The target is a T9SS type A sorting domain-containing protein from Reichenbachiella sp., possibly a single domain of it.

Target sequence: VNNQDLDRAQLYPNPVEQTLHLKPEASMMGAIQVYIFKESGKIVETTTLHKTHLTQVFEIDVQNLNRGLYFVKMINDNTTATFKISKE

Starting minibinder: MSKKELNRKARKILKKAEKAVKKGDYDKAFDIVLEFYIKNGADDSDFDSETRSQMTDVKRAYVKYVDQ

Every structure and every change in binding described here came from computation, not measurement.

## Mutant 1

The binder received serine in place of Asp27, tryptophan in place of Phe30 and lysine in place of Val63, for a predicted loss against the starting design. Neither design was placed reliably on the target, so contacts could not explain the difference.

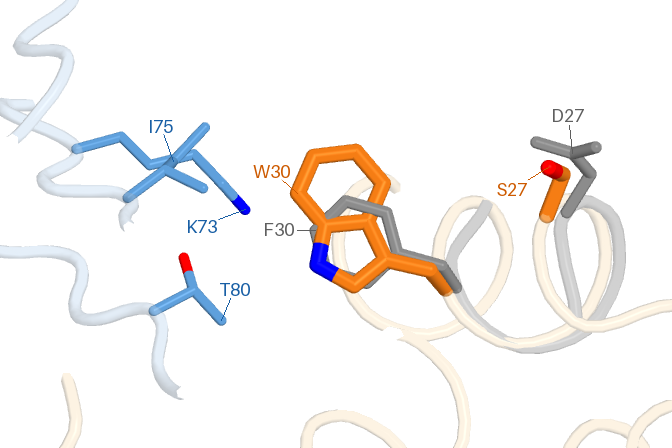
Trp30 and Ser27 near target Lys73, Ile75 and Thr80, with the old binder overlaid on the new pose (old side chains gray, new orange, target blue). In every panel, a dashed line is a polar contact in that particular model; the description keeps to bonds found in a majority of the models.

## Mutant 2

Serine in place of Asp27, arginine in place of Asp31 and leucine in place of Val66 gave a predicted loss against the start. Helix 2 gave up two negative charges and gained a positive one, but the pose remained uncertain.

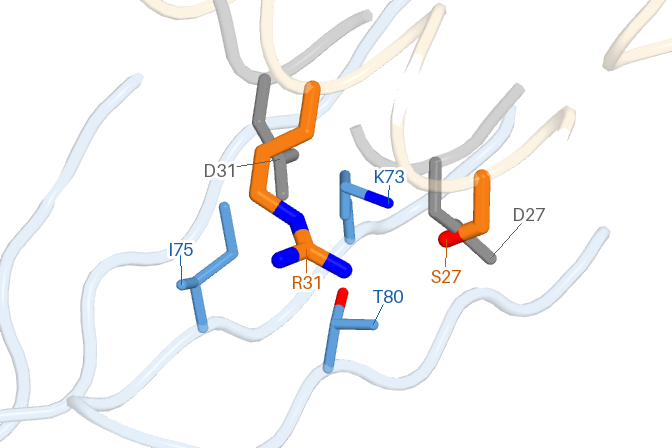
Arg31 and Ser27 with target Lys73, Ile75 and Thr80.

## Mutant 3

Proline in place of Phe30, glutamate in place of Asp31 and glycine in place of Asp67 brought a predicted loss. No dependable pose emerged. Proline and glycine both tend to destabilize helices, which may have contributed.

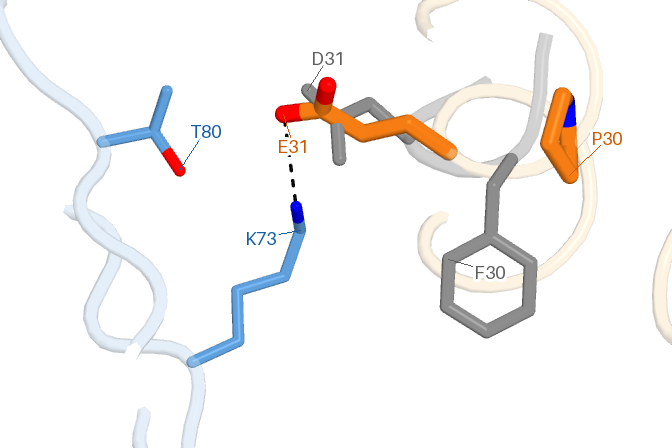
Glu31 and Pro30 near target Lys73 and Thr80, with the old binder overlaid.

## Mutant 4

With isoleucine in place of Phe30 and glutamine in place of Tyr62, the prediction was a loss. Two aromatic rings were removed, but there was no trustworthy interface to interpret. The starting design remained the running best.

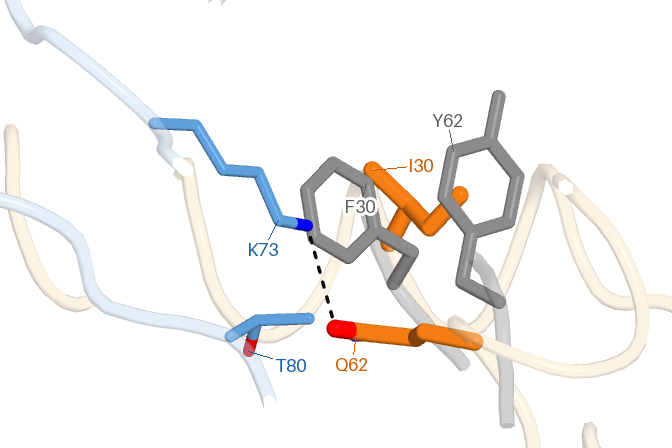
Gln62 and Ile30 near target Lys73 and Thr80, with the old binder overlaid.

## Mutant 5

Glutamate in place of Asp27, leucine in place of Val66 and methionine in place of Asp67 produced a predicted gain and became the running best.

A well-defined pose appeared. On helix 2, Glu27 formed a salt bridge with target Lys73 and a hydrogen bond to target Thr80. On helix 3, Leu66 lay against the target's Phe37, Phe71 and Thr82, and Met67 against its Leu69 and Phe71. Nonpolar side chains plausibly suited this hydrophobic strand surface, though no mutation could be credited alone.

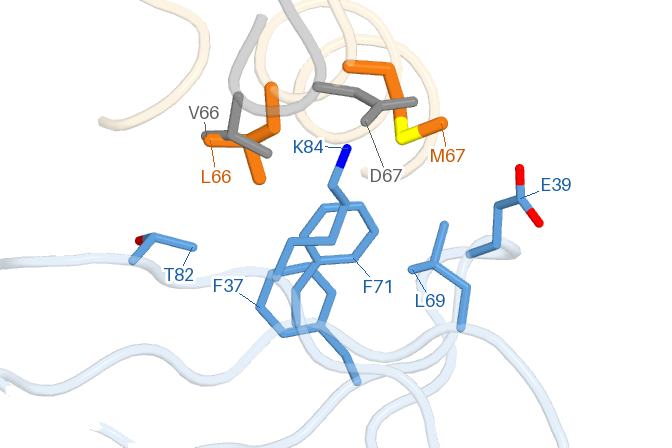
Met67 and Leu66 with target Phe37, Leu69, Phe71 and Thr82.

## Mutant 6

A predicted loss followed from lysine in place of Arg8, arginine in place of Lys59 and valine in place of Leu66. The pose became uncertain. Arg8 had made no lasting contact, while Lys59 had touched target Gly41. The shorter valine may have covered the target's two phenylalanines less well.

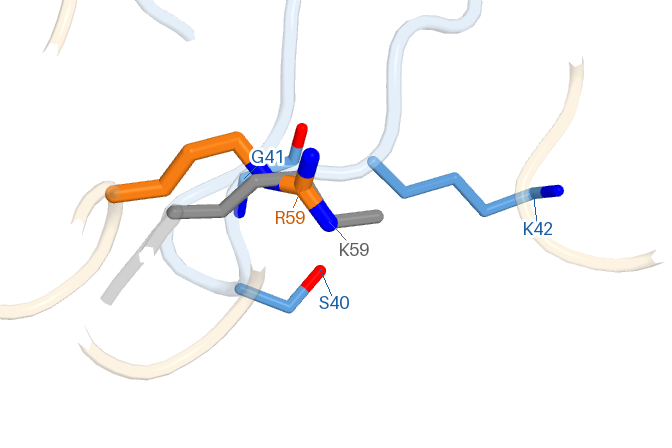
Arg59 with target Ser40, Gly41 and Lys42.

## Mutant 7

Aspartate in place of Glu27, arginine in place of Asp31 and alanine in place of Lys59 led to a predicted loss. Glu27 and Asp31 had both formed salt bridges with target Lys73. Shortening one acid and reversing the other's charge probably disrupted that pairing, and no clear pose remained.

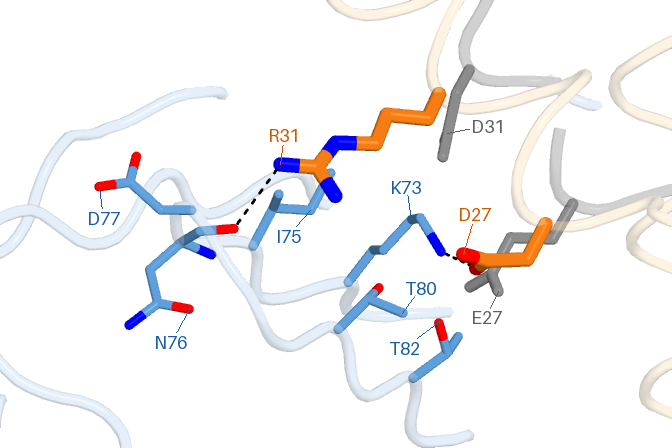
Asp27 and Arg31 with target Lys73, Ile75 and Thr80.

## Mutant 8

Aspartate in place of Glu27 and tyrosine in place of Phe30 registered a predicted loss, without a reliable pose. Phe30 had rested against target Phe37 and Lys73. An added hydroxyl might have fitted poorly there, or aspartate, one carbon shorter than glutamate, might have fallen short of that lysine.

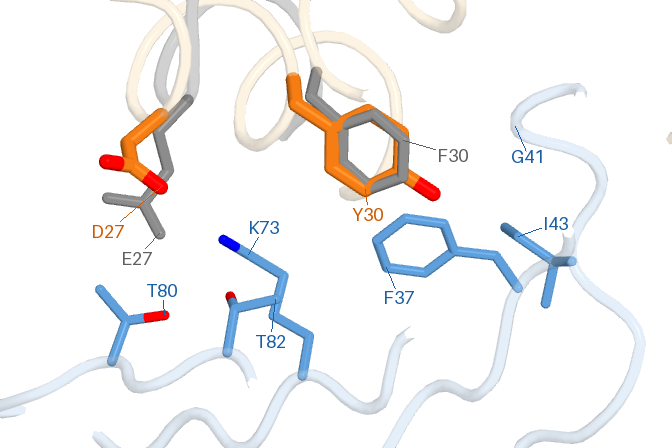
Tyr30 and Asp27 with target Phe37, Lys73 and Thr80.

## Mutant 9

Asparagine in place of Phe30, glutamate in place of Lys59 and histidine in place of Arg60 caused a large predicted loss. The placement became unresolved. Arg60 had only grazed target Ser40, so likelier causes were the missing ring at position 30 or the charge reversal beside target Gly41. Mutant 5 stayed the running best.

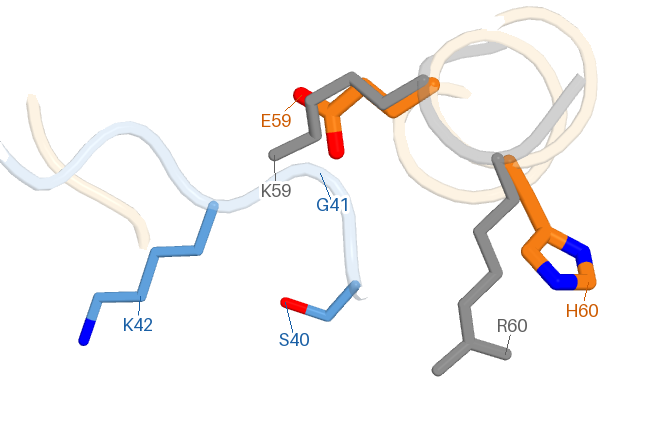
His60 and Glu59 with target Ser40, Gly41 and Lys42, overlaid on the earlier pose.

## Mutant 10

Alanine in place of Leu34, leucine in place of Ile38 and valine in place of Ala42 yielded a large predicted gain, making this the running best.

Ala34 kept leucine's contact with target Tyr35 but not with Ile43. Ile38 had touched only Tyr35, whereas Leu38 also reached the target's Gln33, Thr46 and Thr47. Val42, in a loop, made no consistent contact. Elsewhere, the binder's Phe30 and Tyr37 met target Ile43, and its Asp31 met target Ile75. The small alanine may have let helix 2 settle closer to the strands.

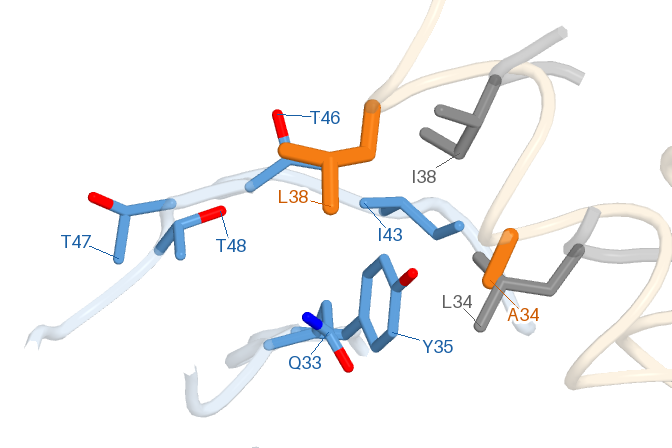
Leu38 and Ala34 with target Gln33, Tyr35, Ile43, Thr46 and Thr47.

## Mutant 11

Tryptophan in place of Leu38, alanine in place of Val63 and phenylalanine in place of Met67 meant a large predicted loss.

Trp38 hydrogen-bonded to target Thr48 but, of leucine's partners, kept only Gln33. Ala63 lost target Phe37 and Phe71, and Phe67 exchanged target Leu69 and Phe71 for Glu39. Binder Tyr37 also left target Ile43. One new hydrogen bond apparently could not replace so much hydrophobic packing.

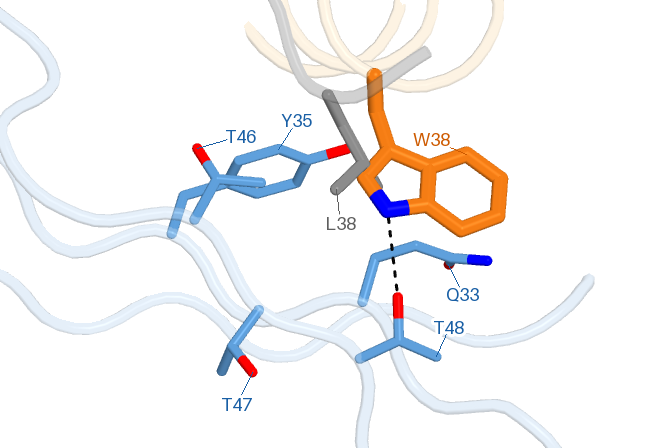
Trp38 with target Gln33, Tyr35 and Thr48.

## Mutant 12

For tryptophan in place of Glu35, arginine in place of Lys59 and valine in place of Leu66, the predicted loss was large.

Glu35 had merely brushed target Tyr35, while Trp35 leaned on target Gln33. Arg59 added a hydrogen bond to the target's Gly41 backbone, and Glu27 one to target Thr80. However, Val66 kept only Phe71 of leucine's three target partners, binder Phe30 and Tyr37 left target Ile43, and binder Tyr62 lost a hydrogen bond to target Lys73. Again, reduced packing seemed to outweigh new polar contacts.

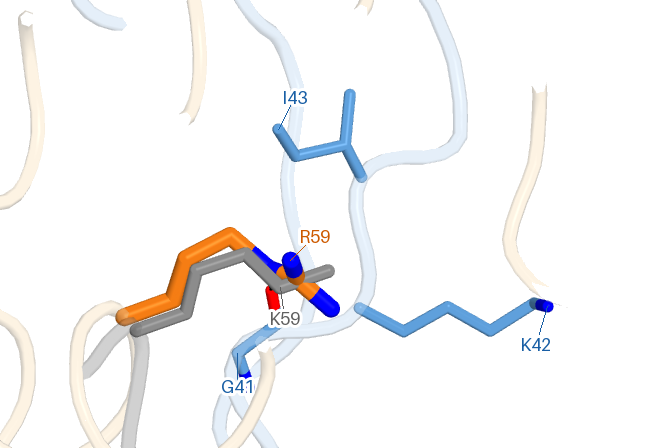
Arg59 with target Gly41, Lys42 and Ile43.

## Mutant 13

Tyrosine in place of Glu27, leucine in place of Ala34 and tyrosine in place of Val63 resulted in a large predicted loss.

The binder adopted a different pose. Tyr27 traded the salt bridge with target Lys73 for a hydrogen bond to the target's Thr82 backbone. Leu34 moved from target Tyr35 to Phe37 and Phe71, while Tyr63 left Phe37 and hydrogen-bonded to target Glu39. The three bulkier side chains may not have fitted the earlier arrangement.

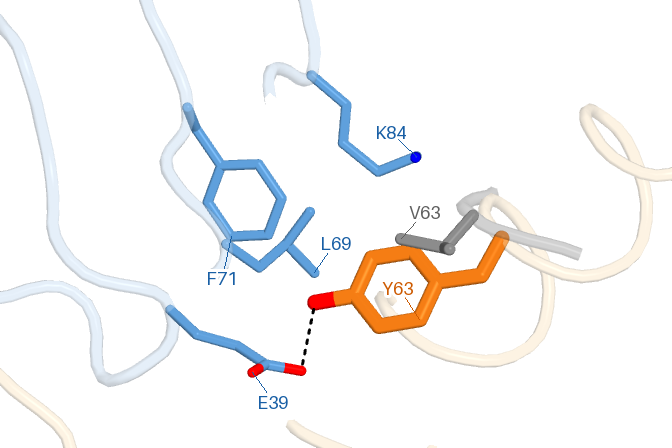
Tyr63 with target Glu39, Leu69, Phe71 and Lys84, with the old binder overlaid.

## Mutant 14

A large predicted loss came with alanine in place of Glu27, phenylalanine in place of Leu38 and alanine in place of Leu66. No convincing pose survived. The alanines could neither pair with target Lys73 nor offer much cover to target Phe37 and Phe71, and a rigid ring may have fitted poorly beside target Tyr35.

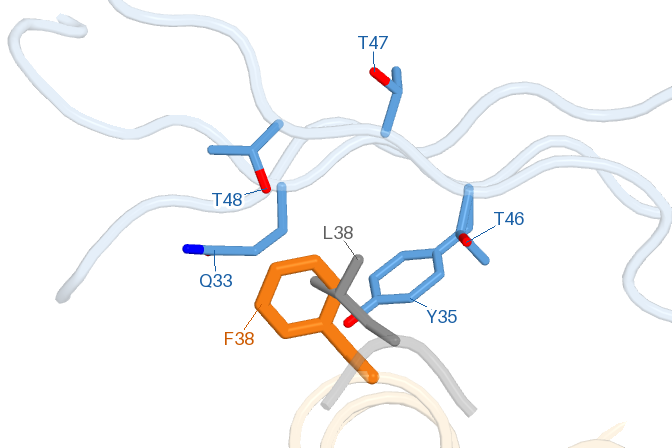
Phe38 with target Gln33, Tyr35, Thr46 and Thr47.

## Mutant 15

Phenylalanine in place of Met55 and asparagine in place of Lys59 delivered a predicted gain, and this became the running best.

Position 55 had no persistent target contact before or after. Asn59 gave up lysine's contact with target Ile43 but hydrogen-bonded to the target's Gly41 backbone. Binder Thr56 gained contact with Gly41, and Phe30 with target Tyr35, while Asp31 left target Ile75 and Tyr62 lost a hydrogen bond to target Thr82. A compact amide may have suited the exposed loop backbone. Arg59 had bonded to the same glycine in mutant 12, however, so such a bond did not guarantee a gain.

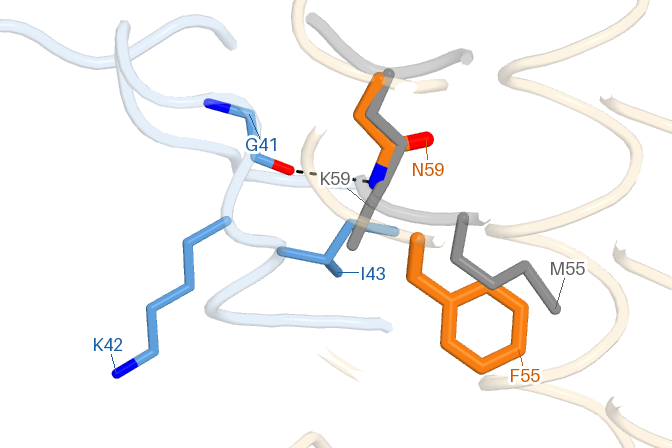
Asn59 and Phe55 with target Gly41, Lys42 and Ile43.

## Mutant 16

Phenylalanine in place of Leu38, serine in place of Tyr62 and tyrosine in place of Leu66 incurred a large predicted loss. The pose was no longer dependable. Serine removed a ring that had rested on target Phe37, and aromatic side chains may have crowded the sites both leucines had filled.

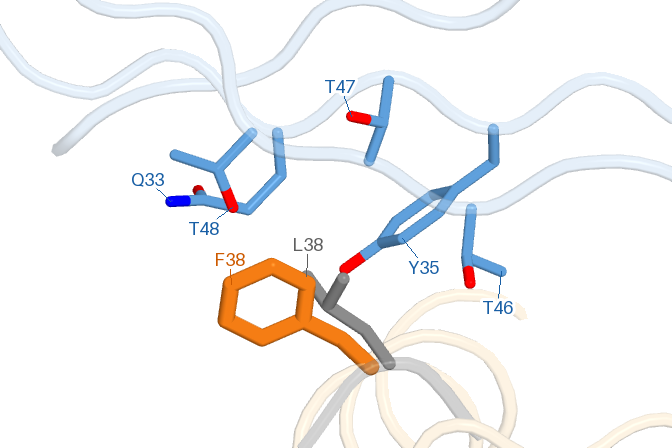
Phe38 with target Gln33, Tyr35, Thr46 and Thr47, overlaid on the earlier pose.

## What the predictions favor

Mutant 15 was best overall, with a confidently modelled interface and a large predicted gain over the start. It carried the mutations of mutants 5, 10 and 15.

Final sequence: MSKKELNRKARKILKKAEKAVKKGDYEKAFDIVAEFYLKNGVDDSDFDSETRSQFTDVNRAYVKYLMQ

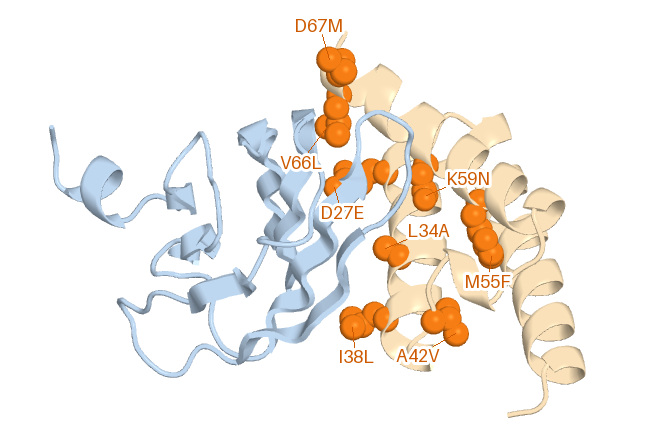
The final complex, with the target pale blue, the binder pale orange and side chains differing from the start as orange spheres.

Because mutations always came in groups, preferences at single positions remained inferences. On helix 2, the predictions favored Glu27 and Asp31 paired with target Lys73, and Phe30 against the target's Tyr35, Phe37, Ile43 and Lys73. They also favored a small residue at 34 and leucine at 38, both against target Tyr35, with Tyr37 on target Ile43.

On helix 3, they favored Tyr62 and the aliphatic Val63, Leu66 and Met67 over the patch formed by target Phe37 and Phe71. A short polar side chain at 59 appeared to suit the target's Gly41 backbone.

The changes to avoid, each seen in predicted losses, were removing or shortening the acid at 27, reversing the charge at 31, replacing Phe30 or Tyr62, shrinking 63 or 66, and putting aromatic rings at 38, 63, 66 or 67.